# Substitutions in a nanobody against a glutathione S-transferase

The target is a glutathione S-transferase from Dioscorea zingiberensis.

Target sequence: MGEKGVKLFGTWASPFSLRVELALKLKGVEYEFMDEDLQNKSQELLHYNPITKKIPVLVHNGKPLAESTVIVEYVDEAWPNGYRIMPQDPFEKAQARFWAHFIEDKCLKAVFPVYTSTGEELNKAVKEAQETLKALEKALEGKKFFGGETIGYLDIVAGWMPYLIRMTEELAGVTVVDAGTLPLLNAWFDDFLDVDVVKSSLPPKDKLYAFNRARREKLQSGQKAH

Starting nanobody (both chains are numbered sequentially): EVQLVESGGGLVQPGGSLRLSCAASGSIFRYGYTAWYRQAPGKGRELVAGITFTGSTDYADSVKGRFTISRDNAKNTLYLQMNSLRPEDTAVYYCAFSPRGITRGGGPDYWGQGTLVTVSS

Here is the predicted structure of the unmutated complex.
């Protein structure tokens, strides 16, 4: 039976939507992308995720599922043949979930203030981001990717870092990741961005830059940004 | 960054044929929606033909049976074979790529610079 009835509700600029797109593409699963306007969310999105009303939402044969990391694990299990995303060993799987939680709870929260801050607060935010990211390098020791020789679950979860951190550095005029401070992540940034499915999945750099510059300005002015 | 470069345009008589090529700067055709659009003088861009990453094709009604979209993933090249050309096919032809596949509410994210096709007796 051919694959059908797969819809992904997301936005073109969302790193969380990108996680699901990478998973589906690695599995060779065709999907329809439902590009949402978060200022004017569709009735279809609100129907499928009335609880959090957020993207991404995967709808598979009419059944909705929210939360990007939950969706990625679902995709790996629902299409079990071919490319493997999660480790098979139970302990390695648990470790992957630990680091995915660390990325969501610590790394994202540590990097976000670099994106929004200025002056002395920015300098402090950079140092705190570097300290948090240094801990993450433990998961990358001795590997090209977090998944080993090929990208896996943690690479997908962390996949916002190589392009959004670089973009943040440009917008804020700082350095967070380089060979001196974070050598493993610095190398991984280049290696991850060179993966064919990743290159094929990113929006145009100039478009994403303009979007994030405008969003950063709104956040710095105290206005809500999306 | 994805770059798209079209070639193969030119002047051709009605009833003639041309083959357009689009070279990409990466292995993008395996993982996205690629398409040919065209823009006639004084008109907007319109879809001519598209192909999804799984190989499904779609054509504008005006070109069905005359044009064929194809790709070579190993060469990162998209093709448009145009047969039985008509003066109405005169346009700038653009190669386009959408990373997110078929998208409700949006057009492709990446565009080439275009190649001119003139069909004139």
């Amino acid at each position: 039976m051919g694959e059908k009835g797969v819809k992904l509700f997301g936005t073109w600029a969302s790193p969380f939507s990108l996680r699901v797109e990478l998973a589906l593409k690695l599995k060779g699963v065709e999907y329809e992308f439902m590009d949402e306007d978060l200022q004017n969310k569709s009735q279809e999105l609100l129907h499928y995720n009335p609880i959090t009303k957020k993207i991404p939402v995967l709808v598979h044969n009419g059944k909705p599922l929210a939360e990007s990391t939950v969706i990625v694990e679902y995709v790996d299990e629902a299409w079990p043949n071919g490319y493997r995303i999660m480790p098979q060993d139970p302990f390695e799987k648990a470790q992957a979930r630990f680091w995915a939680h660390f990325i969501e709870d610590k790394c994202l929260k540590a990097v976000f203030p670099v994106y929004t801050s200025t002056g002395e607060e920015l300098n402090k935010a950079v140092k705190e981001a570097q300290e948090t990211l240094k801990a993450l390098e433990k998961a990358l020791e001795g590997k090209k990717f977090f998944g080993g020789e090929t990208i896996g679950y943690l690479d997908i979860v962390a996949g916002w870092m190589p392009y959004l951190i670089r973009m943040t550095e440009e917008l804020a005029g700082v350095t967070v990741v380089d060979a001196g401070t974070l050598p493993l992540l610095n190398a991984w940034f280049d290696d991850f961005l060179d993966v064919d499915v990743v290159k094929s999945s990113l929006p145009p750099k100039d478009k994403l830059y303009a979007f994030n510059r405008a969003r950063r300005e709104k956040l710095q002015s105290g206005q809500k940004a999306h | 960054e994805v770059q798209l470069v079209e070639s193969g345009g030119g002047l051709v008589q009605p009833g003639g044929s041309l083959r357009l090529s689009c070279a990409a700067s990466g292995s993008i055709f395996r993982y996205g929606y690629t398409a040919w659009y065209r823009q006639a003088p004084g008109k907007g861009r319109e879809l001519v033909a598209g192909i999804t990453f799984t190989g499904s094709t779609d054509y504008a009604d005006s070109v069905k049976g005359r044009f064929t979209i194809s790709r070579d993933n190993a060469k990162n090249t998209l093709y448009l074979q145009m047969n039985s050309l008509r003066p109405e096919d005169t346009a700038v032809y653009y190669c386009a790529f959408s990373p997110r596949g078929i998208t409700r509410g949006g057009g492709p994210d990446y565009w080439g610079q275009g190649t001119l096709v003139t069909v004139s007796s």

Every structure and binding outcome here is a computed prediction rather than a measurement.

## Design 1: Ile28Asn and Ile102Arg

In the starting nanobody, our reference, CDR1's Ile28 rests against target Ser200, while CDR3's Ile102 hydrogen-bonds, backbone to backbone, with target Phe33. Within the binder, Ile28Asn and Ile102Arg together leave predicted affinity about the same.

Asn28 only grazes target Asp196, Lys199 and Ser200, and Arg102 keeps the backbone bond, which needs no particular side chain. Binder Glu1 loses contacts with target Pro204 and Lys205, and binder Asp109 loses its salt bridge to Lys207. The reference stands.

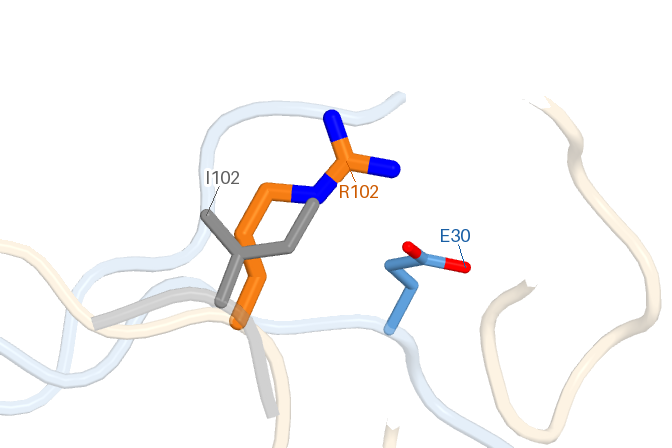
Ile102Arg near target Glu30, with the old side chain gray, the new one orange and target residues blue. Throughout, dashed lines are the polar contacts of just the one model drawn; only those that persist from model to model count as bonds in the text.

## Design 2: Tyr31Asp

CDR1's Tyr31 lies against target Lys25, Asp196, Val197 and Ser200, and its backbone hydrogen-bonds to Lys25. From what the model says, Tyr31Asp likely diminishes binding greatly.

The complex has no reliable predicted arrangement, so new contacts cannot be read. Presumably a short carboxylate cannot replace a ring that spans two target helices, and it may repel Asp196. Tyr31 stays.

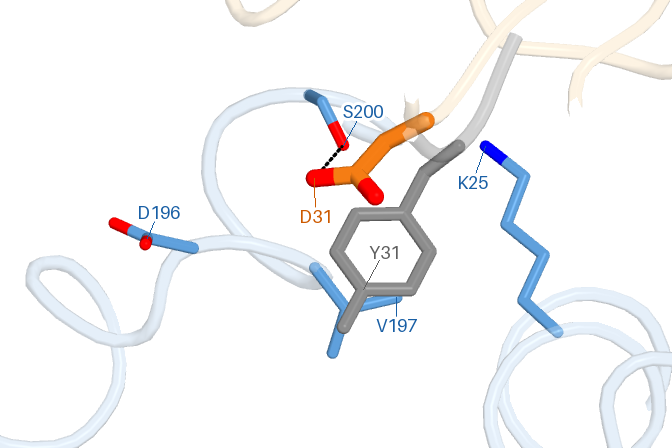
Tyr31Asp with target Lys25, Asp196, Val197 and Ser200.

## Design 3: Ile28Asn, Arg30Ile and Ile102Arg

The first pair returns, again replacing the residues at target Ser200 and Phe33, joined by a substitution at CDR1's Arg30, which has no lasting target contact. With all three, the predicted complex seems more tightly bound.

Asn28 now hydrogen-bonds to target Asp196 and, through its backbone, to Ser200. Arg102 keeps its backbone bond, and the losses at binder Glu1 and Asp109 recur. Only Arg30Ile separates this from design 1, yet Ile30 makes no persistent contact, so it may help by settling CDR1. This becomes the reference.

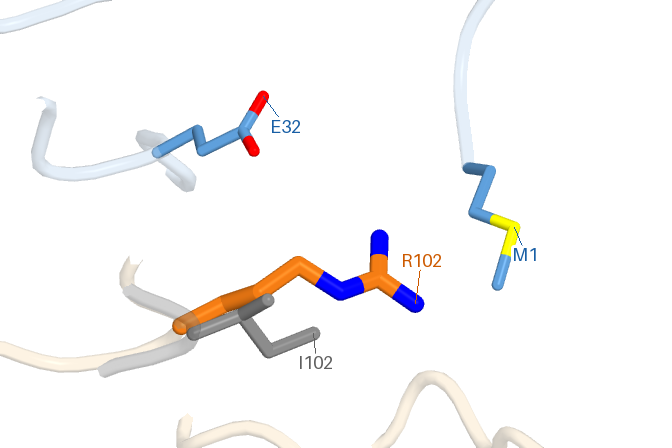
Ile102Arg with target Met1 and Glu32.

## Design 4: Asp109Ala

Asp109, late in CDR3, sits against target Pro204. Within the binder, Asp109Ala decreases predicted affinity.

Alanine still touches the proline, so the contacts do not explain the drop. The carboxylate may be attracted to nearby target Lys207 even without a salt bridge, or may support the loop. We keep Asp109.

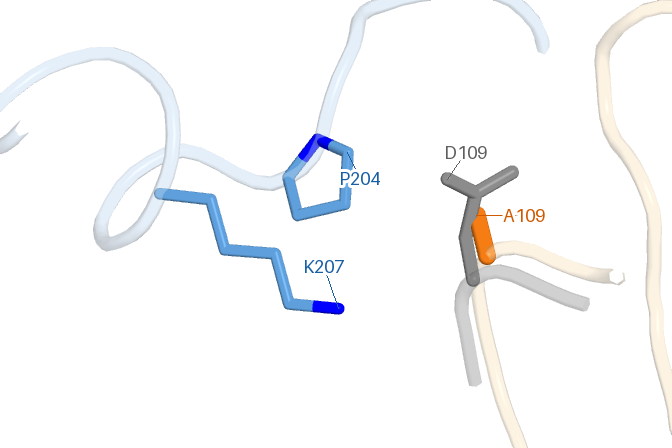
Asp109Ala with target Pro204 and Lys207.

## Design 5: Thr103Tyr

CDR3's Thr103 brushes Phe33 and Asp35 on a target strand. From what the model says, Thr103Tyr likely weakens binding sharply.

The tyrosine only skims target Glu32 and Phe33, while two backbone hydrogen bonds disappear: binder Arg100 to target Tyr31, and binder Arg104 to target Asp35. The large ring probably disturbs the loop's fit along the strand. Thr103 stays.

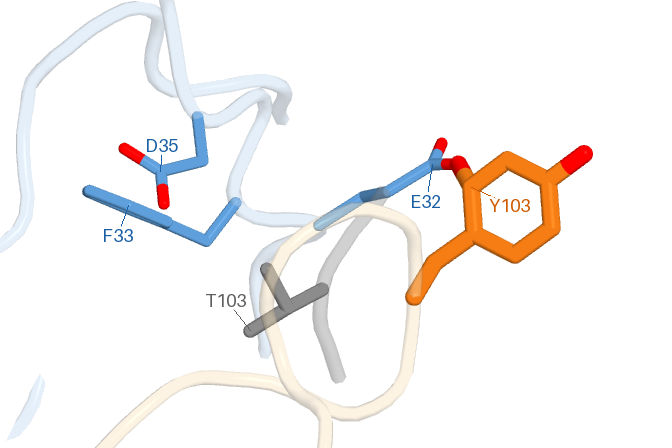
Thr103Tyr with target Glu32, Phe33 and Asp35.

## Design 6: Arg104Glu

CDR3's Arg104 pairs its backbone with target Phe33 and Asp35, leans on Met34 and lies near the like-charged Lys7. With Arg104Glu, the predicted complex seems far more loosely bound.

Glutamate retains the Phe33 and Met34 contacts, but loses the Asp35 bond and brings negative charge close to target Glu32. Despite Lys7, this largely acidic patch appears to prefer a positive partner. We keep Arg104.

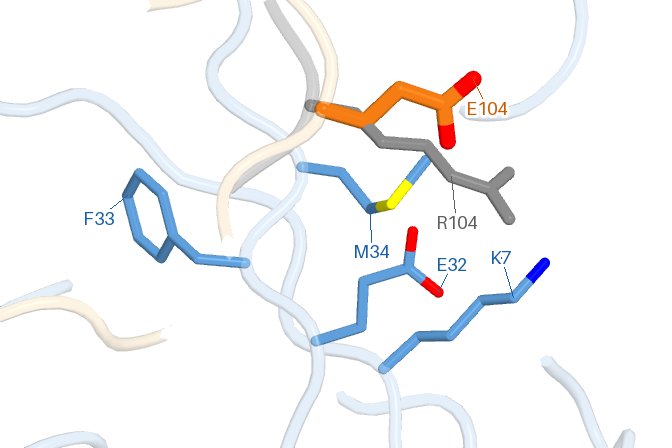
Arg104Glu with target Lys7, Glu32, Phe33 and Met34.

## Design 7: Thr54Lys and Arg102Met

CDR2's Thr54 touches and hydrogen-bonds to target Glu30, and binder Arg102 holds the backbone bond to Phe33. Within the binder, Thr54Lys and Arg102Met together lower predicted affinity.

Lys54 touches Glu30 without the hydrogen bond, despite its complementary charge. Met102 has no stable contact, and binder Arg100 loses its bond to target Tyr31. These losses apparently outweigh gains at binder Ser27, Tyr31 and Tyr110, though either substitution could be responsible. The reference stands.

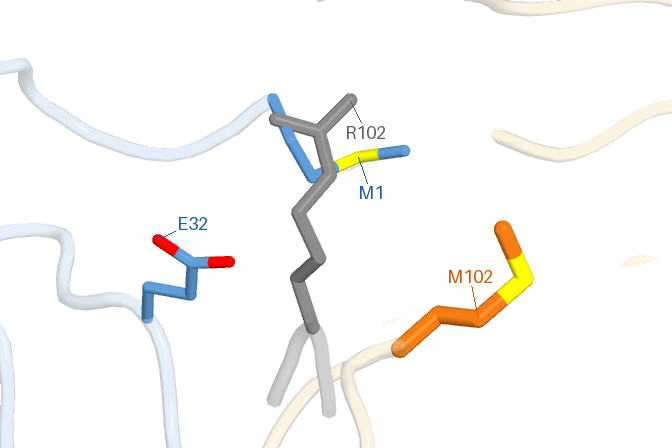
Arg102Met with target Met1 and Glu32.

## Design 8: Gly26Pro, Asp58Asn and Asp109Thr

CDR1's Gly26 grazes target Lys199, CDR2's Asp58 has no regular target contact, and CDR3's Asp109 meets Pro204. From what the model says, the three substitutions together likely diminish binding severely.

Pro26 and Asn58 make no lasting contact, while Thr109 still meets Pro204. Binder Asn28 loses its backbone bond to target Ser200, and binder Pro99 leaves Ser201. Proline may constrain CDR1 awkwardly, and the charge at 109 is gone again, but the effects cannot be separated. None is kept.

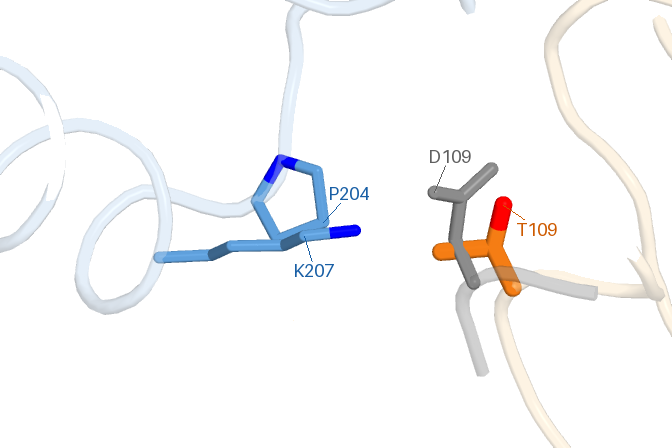
Asp109Thr with target Pro204 and Lys207.

## Design 9: Asn28Ile and Arg102Ile

Binder Asn28 bonds to target Asp196 and Ser200, and Arg102 to Phe33; reverting both leaves only Arg30Ile from design 3. With these reversions, the predicted complex seems more loosely bound.

Ile102 preserves the backbone bond, but Ile28 merely brushes Ser200. Binder Ser27 picks up a hydrogen bond to Asp196, apparently without compensating. Taken with design 1, this suggests that Ile30 works together with one or both of Asn28 and Arg102. All three stay.

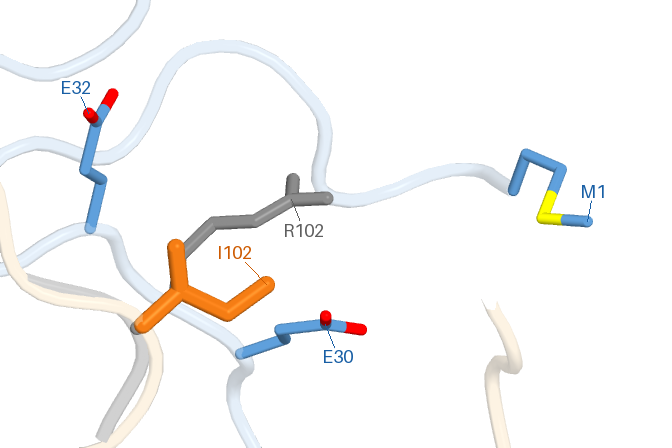
Arg102Ile with target Met1, Glu30 and Glu32.

## Design 10: Thr34Lys and Ser56Lys

Neither CDR1's Thr34 nor CDR2's Ser56 has a consistent target contact. Within the binder, Thr34Lys and Ser56Lys together increase predicted affinity.

Lys56 just reaches target Glu30, while Lys34 makes no steady contact. Binder Glu1 regains target Pro204 and Lys205, and binder Phe53 loses Val29. Extra positive charge plausibly suits the acidic surface around Glu30, though neither lysine can be credited alone. This is the new reference.

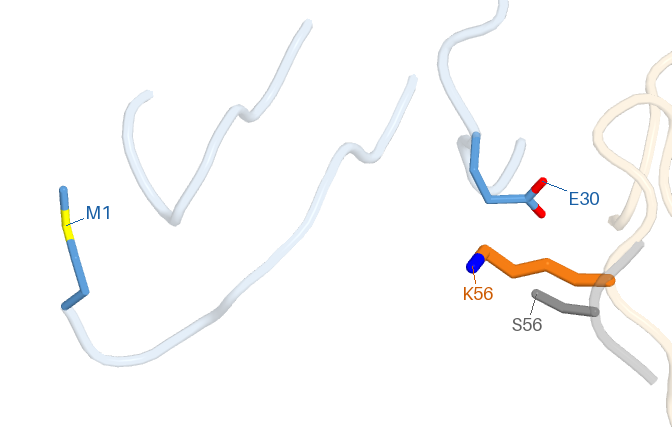
Ser56Lys with target Met1 and Glu30.

## Design 11: Thr54Ile

Binder Thr54 lies against target Glu30 and hydrogen-bonds to it. From what the model says, Thr54Ile likely diminishes binding.

Isoleucine keeps the contact but cannot make the side-chain bond. Binder Thr52 also lets go of Glu30, although Phe53 gains contacts with target Val29 and Glu30. As design 7 hinted, a small hydroxyl-bearing residue seems best placed to engage this carboxylate. Thr54 stays.

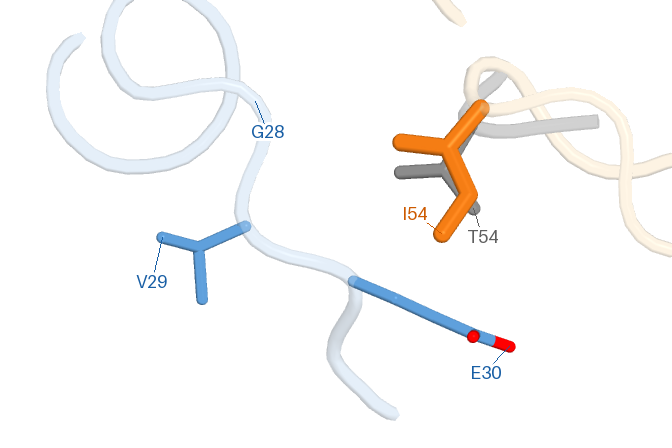
Thr54Ile with target Gly28, Val29 and Glu30.

## Design 12: Ser98Asn

Ser98, early in CDR3, makes no sustained contact with the target. With Ser98Asn, the predicted complex seems more tightly bound.

Asn98 makes none either, but binder Thr103 now settles against target Phe33. Binder Arg100 loses a salt bridge to target Glu21, and binder Glu1 loses both a hydrogen bond and a like-charge approach to Asp206. These mixed shifts offer no clear explanation; an effect on loop shape is possible. This becomes the reference.

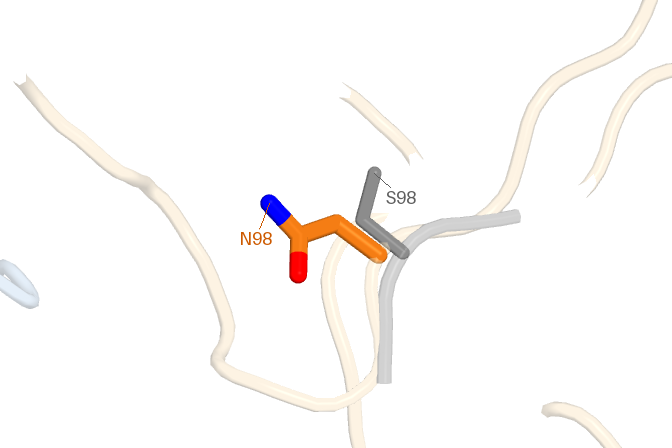
Ser98Asn, with no target residue near enough to draw.

## Design 13: Phe29Leu

CDR1's Phe29 has only a glancing contact with target Ser200. Within the binder, Phe29Leu increases predicted affinity.

Leucine touches Ser200 just as lightly, but its neighbors gain hydrogen bonds: Ser27 to the backbone of target Lys199, and Asn28 to the backbone of Asp196 and, through its own backbone, to Ser200. A smaller hydrophobic side chain probably lets CDR1 sit better against this helix. This is now the reference.

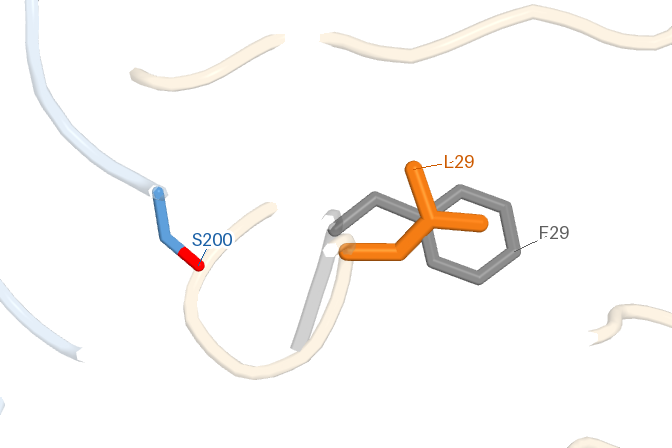
Phe29Leu with target Ser200.

## Design 14: Asn28Gln and Thr52Tyr

Binder Asn28 hydrogen-bonds to target Asp196 and Ser200, while CDR2's Thr52 touches and bonds to Glu30. From what the model says, Asn28Gln with Thr52Tyr likely weakens binding greatly.

Gln28 only skims its former partners, and Tyr52 meets Glu30 without a hydrogen bond. Binder Ser27 loses its bond to Lys199, and binder Ile30 and Tyr31 lose their backbone bonds to Ser200. Both replacements stay polar but are longer, so geometry is the likely problem, at either site or both. The reference stands.

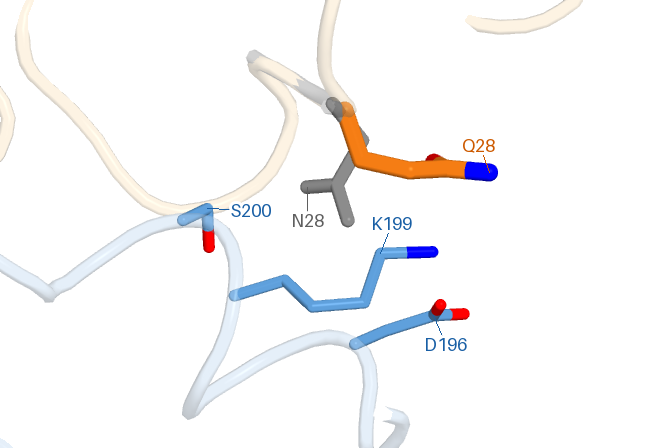
Asn28Gln with target Asp196, Lys199 and Ser200.

## Design 15: Leu29Glu

Binder Leu29 lightly touches target Ser200. With Leu29Glu, the predicted complex seems more loosely bound.

Glutamate makes the same light contact, but binder Asn28 loses hydrogen bonds to Asp196 and Ser200, now simply resting against Asp196, and Ile30 loses its bond to Ser200. Position 29 again seems to act through its neighbors, with leucine supporting the loop better than a charged or aromatic residue. Leu29 stays.

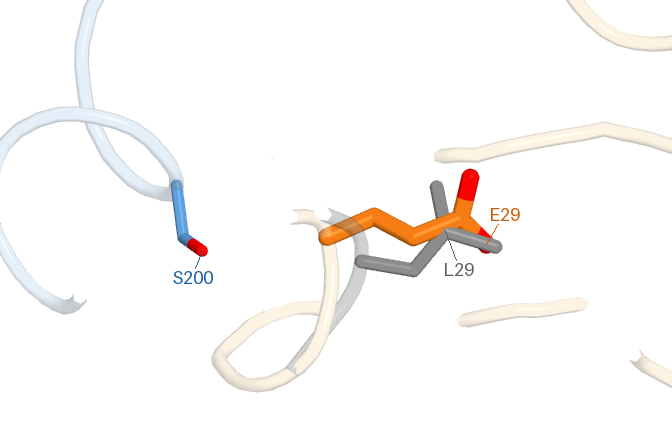
Leu29Glu with target Ser200.

## What this target wants from a binder

The best is design 13, carrying Ile28Asn, Phe29Leu, Arg30Ile, Thr34Lys, Ser56Lys, Ser98Asn and Ile102Arg. Its interface is confidently modelled, and it is predicted to bind far better than the start.

Final sequence: EVQLVESGGGLVQPGGSLRLSCAASGSNLIYGYKAWYRQAPGKGRELVAGITFTGKTDYADSVKGRFTISRDNAKNTLYLQMNSLRPEDTAVYYCAFNPRGRTRGGGPDYWGQGTLVTVSS

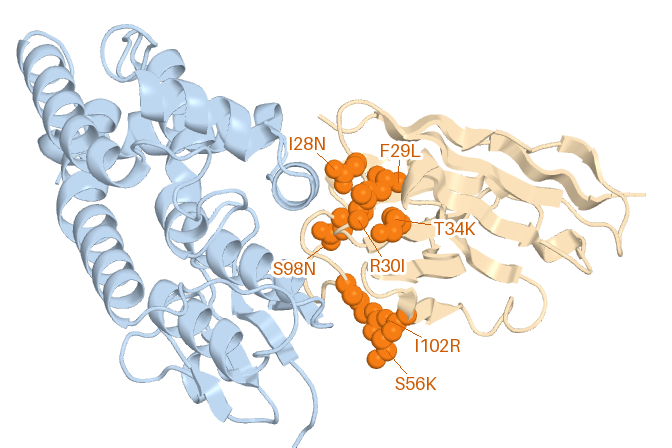
The final complex, with the target pale blue, the binder pale orange and side chains that differ from the start as orange spheres.

Against the target helix bearing Asp196 and Ser200, the predictions favor a CDR1 with a short amide at 28, hydrophobic leucine and isoleucine at 29 and 30, and tyrosine at 31, which also reaches target Lys25. At target Glu30 they favor small hydrogen-bonding threonines at binder 52 and 54, with lysines at 34 and 56 helping as a pair.

Along the target strand from Glu32 to Asp35, they favor CDR3 backbone pairing through 102 and 104, a compact residue at 103, and arginine at 104, which forms salt bridges with target Glu32 and Glu44 in the final model. Asparagine at binder 98 appears to help indirectly, and aspartate is preferred at 109, beside target Pro204.

They disfavor acidic residues at binder 29, 31 and 104, a bulky ring at 103 and loss of the hydroxyl at 54. Longer side chains at 28 and 52, and proline at 26, are also suspect, though seen only in combination.